# Designing a minibinder for 3-phospho-D-glycerate guanylyltransferase

The target is 3-phospho-D-glycerate guanylyltransferase from Pseudovibrio.

Target sequence: MTGLAPKTLVVVPVKDFAKAKSRLGPHLDATERATVAANLFAQTLRFLQDAQKPCSTAFDIAVVTSSLEIASTVNECSVHLILEGQEDGLNSALTTAALWAKAHGYETLCVLPADIAAPDFDEFERLLSLAGSPRSLVLCPAHDYGTNVLIATPPDAITFTYGNASFQKHQAQAAERGLDCVIAPSSSFSKDIDYMEDLADLQPRLLAKHGDRRAV

Starting binder: VNPNDDLPIRLNLEQTRRSREIFARAYQAAKRGDDDAVRRVMASVVDDKLRRIARLAARVGREGR

Co-folded model of the target and the binder:
Amino acid sequence: MTGLAPKTLVVVPVKDFAKAKSRLGPHLDATERATVAANLFAQTLRFLQDAQKPCSTAFDIAVVTSSLEIASTVNECSVHLILEGQEDGLNSALTTAALWAKAHGYETLCVLPADIAAPDFDEFERLLSLAGSPRSLVLCPAHDYGTNVLIATPPDAITFTYGNASFQKHQAQAAERGLDCVIAPSSSFSKDIDYMEDLADLQPRLLAKHGDRRAV
Amino acid sequence: VNPNDDLPIRLNLEQTRRSREIFARAYQAAKRGDDDAVRRVMASVVDDKLRRIARLAARVGREGR
């Protein structure tokens, strides 16, 4: 009949844009940071939706959030919504997403943070192609020893430890839990928005006001 | 700059266990600018994949300075 249902879920964790963190602080006020966060989220969803058809790895898209405003916006899109009961930070959101993915029959969870400045299709497709071995972890190192993209099989193979030195902490779990590990450098996915050192590196549309329902 | 440093590094279980310490040592040495310590990490590792891990770690450490 139809092809196999996707076994990979790509999850984008997102929280209230007014609470978005950015290390661009001296150059942006709180309103500007919220606008950049909203525009990066919209860019990330657009990238994933555009990637679904051409990508050699079939995947579904989910957004995990505790924000009712973001949930309302996502509900108008063709993606899964994973609603958290309360805001307990990024790692709690990702744990919720991993349990949801497992309960819905997904074999692999790909975490894609919404703060990648310029996601690249060919690099994303390559990252997904590295995943899927039983009990495995694909790690894309970020600038400053962090983690951006992480791909776990099964979805709950690790306890997420995003934050300071998160790459080392995720590597340690792969070792402790006997997971096969792929270390996958990526030019595009190693560069979150905090890696951009000044406003000249920002795309103009990331600073433009966003949130018009017609733009979804 | 070694072109192989951009390729994915698939580790078996034993290499995964060893990679944590190797990455941490090379990263910390590179972050503090200690090129001799980076070279010592590289020299201490025979496994080609783990040498690639050490080179990647040193690159990440230099970028974090």

All structures and binding outcomes here are computer predictions, not measurements.

## Step 1

Problem: What happens with I9->M + R10->G in the binder's strand, combined with R17->E + F23->D in its first helix?

Solution: The modelled interface deteriorates, so the starting design remains the current lead. There, binder I9 pairs its backbone with target I183, R10 rests on target L130 and V182, R17 meets target A175, and F23 lies against target Y145, F167 and Q171. The variant cannot be placed reliably. Glycine may loosen the strand, and aspartate puts a charge against aromatic rings, but neither effect is isolated.

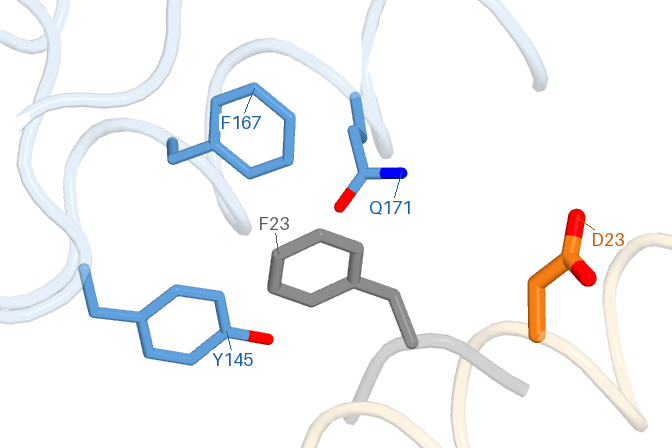
F23->D with the variant laid onto the earlier pose, showing the old side chain in gray, the new one in orange, and target Y145, F167 and Q171 in blue. These views use one predicted model apiece and draw its polar contacts as dashes; the text follows the consensus of the predictions, so the two can differ.

## Step 2

Problem: How does the binder fare with R20->A + V60->L, in its first and third helices?

Solution: Predicted affinity rises, and both replacements are kept. Binder position 20 trades contact with target A172 for contact with Q171. Binder V60 only grazes target A142 and Y145, whereas the longer leucine settles against target P141. Alanine may let the helix sit closer while leucine adds nonpolar contact, and either could account for the gain.

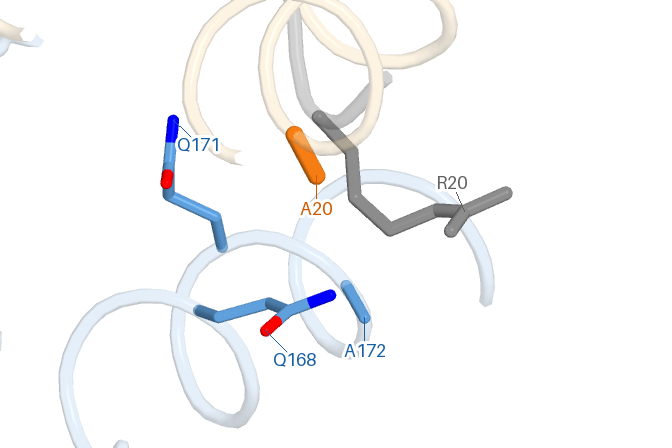
R20->A beside target Q168, Q171 and A172.

## Step 3

Problem: What follows from L7->I + A20->K + Y27->K + L56->I, spread over the binder's opening loop and first and third helices?

Solution: Predicted affinity falls sharply, and the current lead stands. In the lead, binder A20 contacts target Q171, Y27 contacts target Y145, and L56 rests on target P185, which binder L7 also brushes. No dependable binding arrangement emerges for the variant. Long, charged lysines seem poor substitutes for a methyl group and an aromatic ring, though the isoleucines may also contribute.

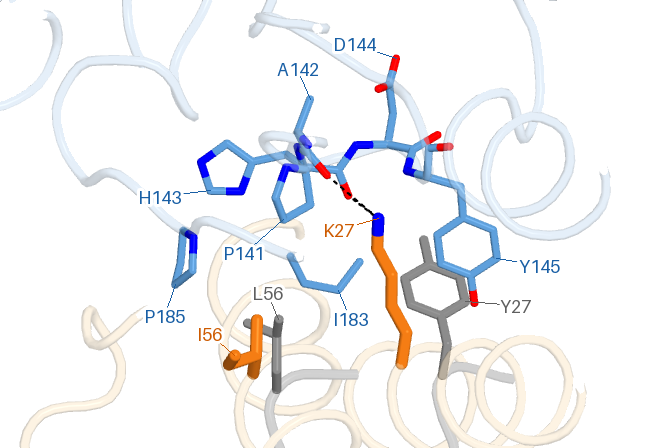
Y27->K + L56->I with target P141 through Y145, I183 and P185.

## Step 4

Problem: What is the effect of V1->M + L13->R + A24->D + G64->S, at the binder's ends and in its first helix?

Solution: The modelled interface improves, and all four carry forward. Where binder L13 only skims target G178, arginine lies against it, hydrogen bonds to its backbone and forms a salt bridge with target D180. Binder D24 keeps alanine's contact with target Y145, and its side chain can now accept a hydrogen bond from that tyrosine. Binder M1 makes no lasting contact, and S64 just reaches target H143. The new polar interactions are plausible causes, although none is tested alone here.

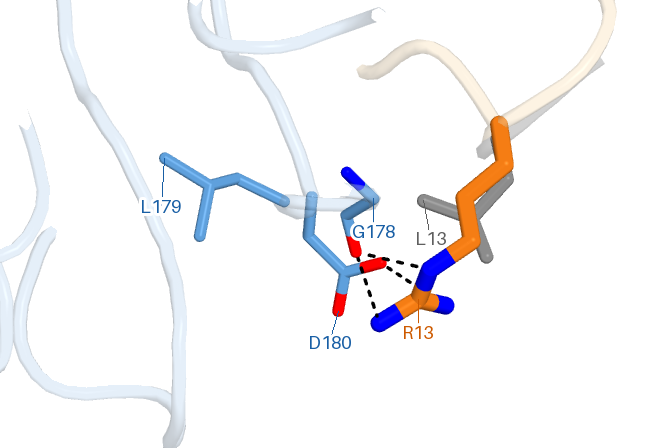
L13->R near target G178, L179 and D180.

## Step 5

Problem: What does Y27->E, in the binder's first helix, do by itself?

Solution: It brings a large fall in predicted affinity and is discarded. Glutamate still touches target Y145, and binder E63 gains contact with target H143. Touching Y145 is apparently not enough: a broad aromatic ring probably suits that surface better than a carboxylate, which prefers water.

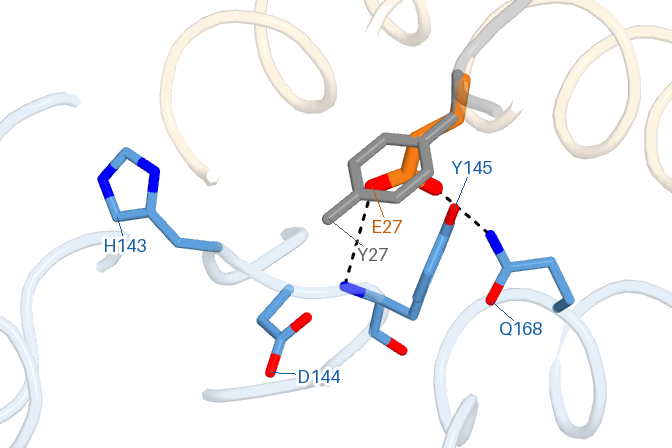
Y27->E with target H143, D144, Y145 and Q168.

## Step 6

Problem: How do L11->I + A20->P + F23->W + L56->I, in the binder's strand and first and third helices, play out?

Solution: The modelled interface deteriorates, and none is kept. The binder adopts a different pose, and its position 11 loses the backbone bond to target C181. Binder W23 now meets target V36, N39 and L40 and hydrogen bonds to target Q43. Binder P20 grazes target N39, while I56 sits on target L28. Proline may distort the helix, or tryptophan may overfill the original site.

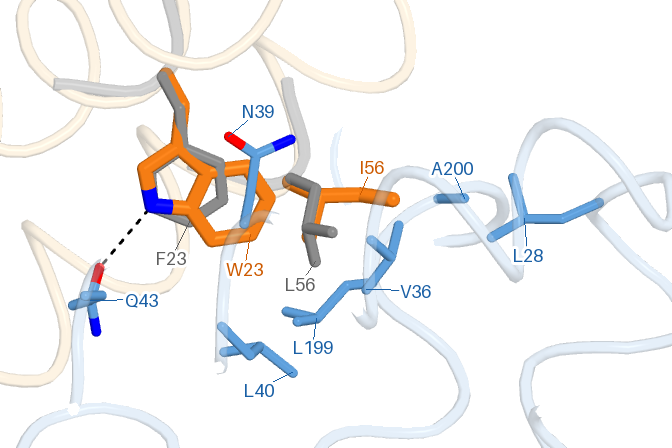
F23->W + L56->I with the old binder laid onto the new pose, near target L28, V36, N39, L40 and Q43.

## Step 7

Problem: Where does T16->Q, a longer polar side chain in the binder's first helix, take the design?

Solution: Predicted affinity falls, so threonine stays. Binder T16 nestles against target A174, A175 and C181. Glutamine gives up A174 but hydrogen bonds to the backbone of target L179, while binder L11 gains contact with target I183 and A20 a backbone bond to target Q171. Threonine's compact fit may be worth more than these additions.

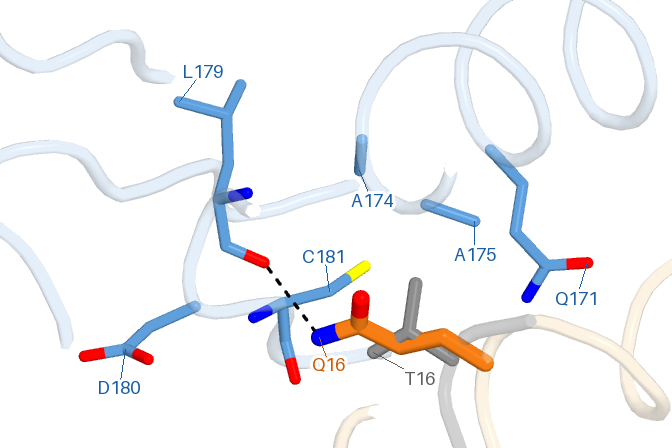
T16->Q among target Q171, A174, A175, L179, D180 and C181.

## Step 8

Problem: What comes of L7->E, which puts a negative charge in the binder's opening loop?

Solution: The modelled interface improves greatly, making this the current lead. Local contacts do not explain it, since both side chains merely brush target I183 and P185. Elsewhere, binder R13 gains a backbone hydrogen bond with target D180, and T16 leaves target A175 and bonds to the backbones of target L179 and C181. The benefit may be indirect, through a small shift in how the binder sits.

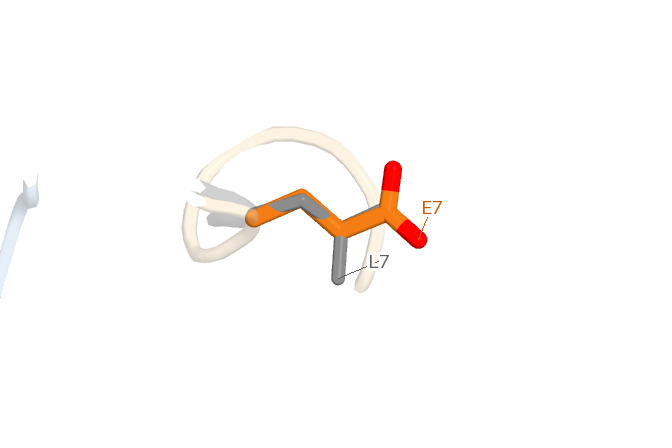
L7->E, with no target residue close enough to be drawn.

## Step 9

Problem: How does the design respond to F23->S + D24->S + L56->T + L60->V, all smaller side chains in the binder's helices?

Solution: Predicted affinity falls steeply, and the set is dropped. In the current lead, binder F23 covers target Y145, F167 and Q171, and D24 hydrogen bonds to target Y145 and Q168. Binder L56 and L60 rest on target P185 and P141, respectively. The variant finds no convincing placement, probably because both helices lose contact surface at once.

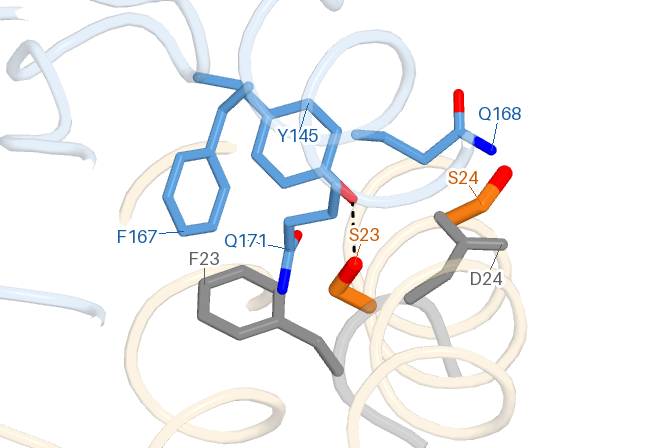
F23->S + D24->S with target Y145, F167, Q168 and Q171.

## Step 10

Problem: What if A20->R returns the original arginine to the binder's first helix?

Solution: The modelled interface deteriorates markedly, and alanine is retained. Contact shifts from target Q171 back to A172. The backbone-mediated bonds gained in step 8, from binder R13 and T16 to target L179 through C181, also vanish. This suggests that a small residue at position 20 helps seat the helix, and that alanine contributes to the gain in step 2.

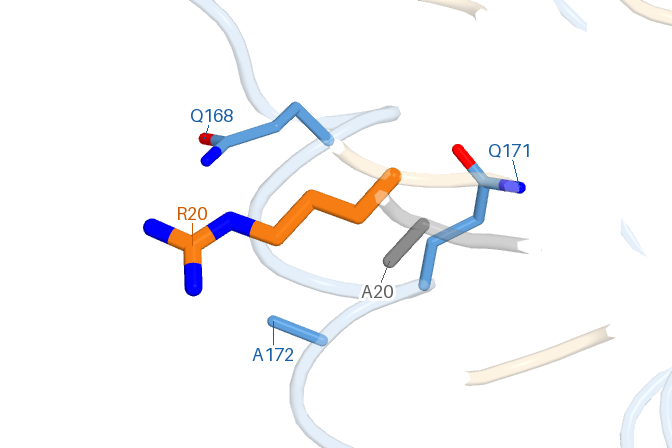
A20->R beside target Q168, Q171 and A172.

## Step 11

Problem: What results from F23->V, which keeps this first-helix position of the binder hydrophobic?

Solution: Predicted affinity falls a long way, leaving the current lead in place. Valine still contacts target Y145 and F167 but no longer reaches Q171, and the step 8 bonds disappear. New contacts from binder T16, A20 and L60 to target A175, A172 and H143, respectively, do not compensate. Valine seems unable to fill the space the ring occupies.

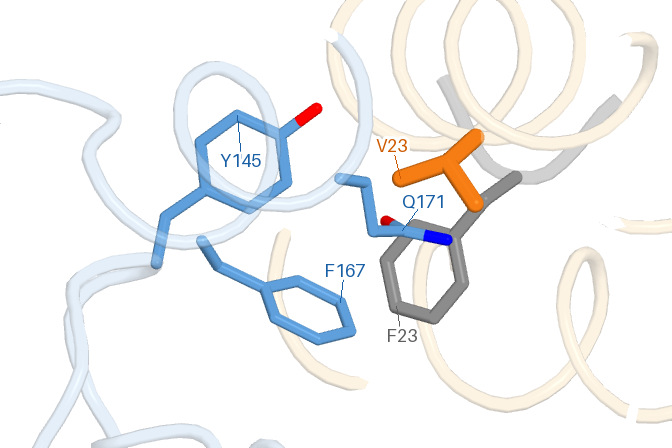
F23->V with target Y145, F167 and Q171.

## Step 12

Problem: How does D24->Q, from an acid to a longer amide in the binder's first helix, affect the prediction?

Solution: The modelled interface deteriorates severely, so aspartate remains. Binder D24 hydrogen bonds to target Y145 and Q168, whereas glutamine holds only Q168. Aspartate's length and charge may be what let it bridge these partners, although this replacement cannot separate the two properties.

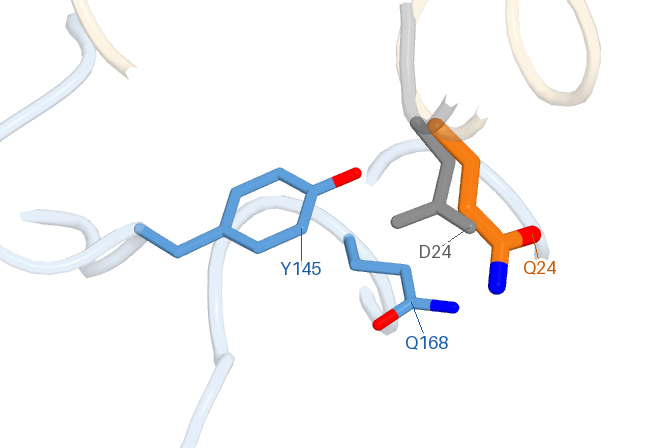
D24->Q next to target Y145 and Q168.

## Step 13

Problem: What do I9->L + R59->K, in the binder's strand and third helix, do together?

Solution: Predicted affinity falls substantially, and neither is adopted. Binder L9 preserves the backbone bond to target I183, and K59 loses only arginine's faint touch on target P185. Farther away, the step 8 bonds are lost as binder T16 returns to target A175. The local contacts hardly explain so large an effect, though isoleucine's preference for strands may matter.

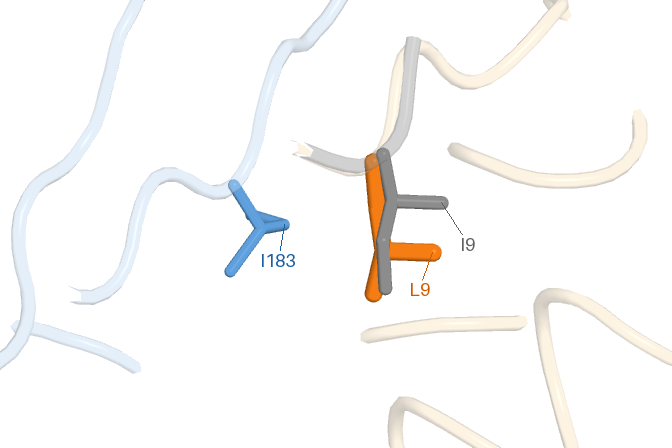
I9->L beside target I183.

## Step 14

Problem: What is the outcome of D5->F + L11->Y + N12->R + L56->V, in the binder's loops, strand and third helix?

Solution: The modelled interface deteriorates heavily, and the current lead is unchanged. In the lead, binder L11 pairs its backbone with target C181, and N12 lightly touches target D180. Binder L56 leans on target P185, which binder D5 grazes. The variant has no trustworthy pose, so crowding of the strand by tyrosine and arginine is only a guess.

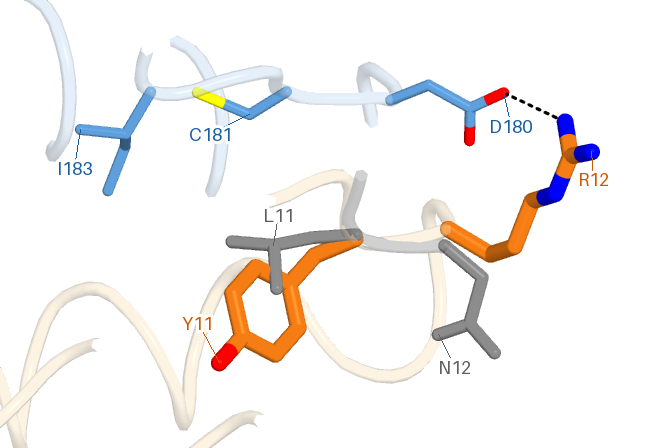
L11->Y + N12->R with target D180, C181 and I183.

## Step 15

Problem: How does the binder do with F23->I, a branched aliphatic residue in its first helix?

Solution: Predicted affinity falls sharply, and phenylalanine stays. Isoleucine reaches the same target residues, Y145, F167 and Q171, but its neighbours change. Binder D24 and Y27 lose their hydrogen bonds to target Y145, and A20 leaves target Q171. Gains by binder T16, with target Q171 and A175, and by L60, with target F167, do not offset this. The flat ring may help hold the surrounding residues in position.

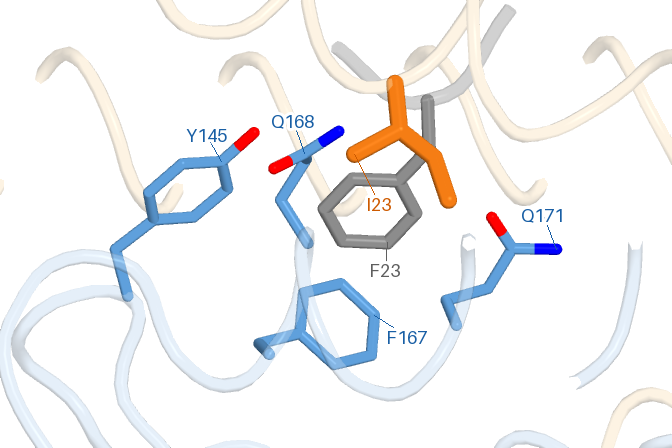
F23->I among target Y145, F167, Q168 and Q171.

## Step 16

Problem: What happens when L56->F places an aromatic ring on the binder's third helix?

Solution: The modelled interface deteriorates greatly, and leucine is kept. Phenylalanine touches target P141 and I183 as well as P185, but the step 8 bonds break and binder T16 moves against target A175. The added bulk may nudge the binder out of its better seating.

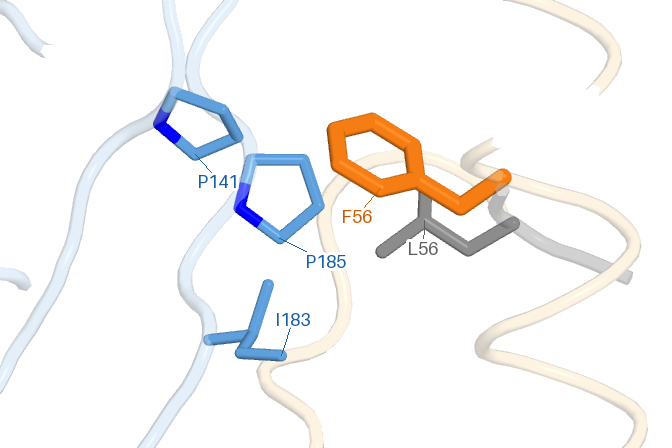
L56->F with target P141, I183 and P185.

## Step 17

Problem: What does A26->M, a longer nonpolar side chain in the binder's first helix, bring?

Solution: Predicted affinity rises, and the variant becomes the current lead. Binder A26 has no stable target contact, while methionine lies against target Y145 and makes a backbone hydrogen bond with it. Binder L11 gains contact with target I183, and R13 swaps its backbone bond with target D180 for bonds to the backbones of target A175 and E176. Binder T16 loses its contact with target A174 and its bond to L179. Fuller coverage of Y145 probably helps outweigh these losses.

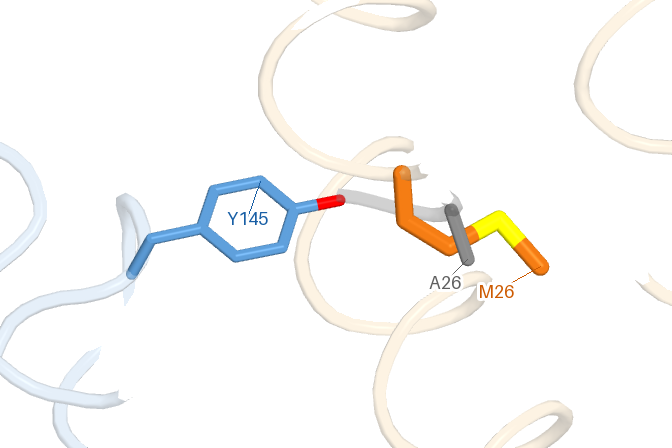
A26->M beside target Y145, with the old binder laid onto the new pose.

## What the predictions favor

The best design comes from step 17, with predicted affinity far above the start and a confidently modelled interface. It carries V1->M + L7->E + L13->R + R20->A + A24->D + A26->M + V60->L + G64->S.

Final binder: MNPNDDEPIRLNREQTRRSAEIFDRMYQAAKRGDDDAVRRVMASVVDDKLRRIARLAARLGRESR

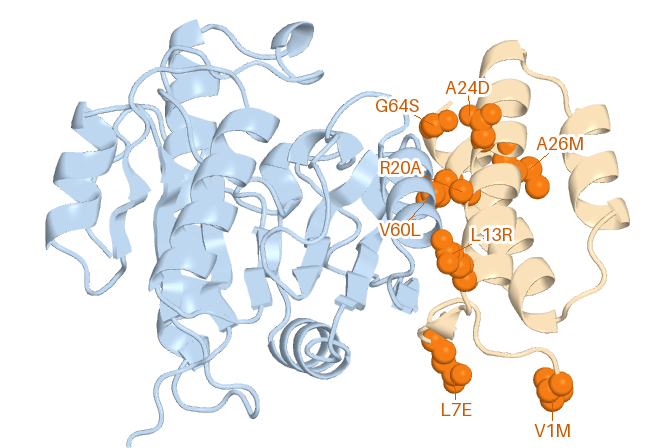
The whole final complex, with the target in pale blue, the binder in pale orange and side chains that differ from the start as orange spheres.

The predictions favor a short binder strand whose I9 and L11 pair their backbones with target I183 and C181, supported by binder P8 on target L130 and R10 on target V182. In the preceding loop, glutamate is strongly preferred to leucine at position 7, for reasons its own contacts leave unclear.

Along the binder's first helix, they favor surrounding target Y145 with aromatic F23 and Y27 and flexible, nonpolar M26. Compact T16 and A20 suit the target helix around Q171 and A175, while binder R13 offers hydrogen bonds to the target backbone. Aspartate is preferred to glutamine at binder position 24, although it is not among the final model's main contacts. On the third helix, aliphatic I53, L56 and L60 cover target I183, P185 and Y145, respectively.

The predictions argue against trading binder F23 for valine or isoleucine, putting glutamate at 27, or adding bulk at 16, 20 or 56. Several such variants gain contacts yet lose predicted affinity, so a new contact is best judged by what it does to the rest of the modelled interface.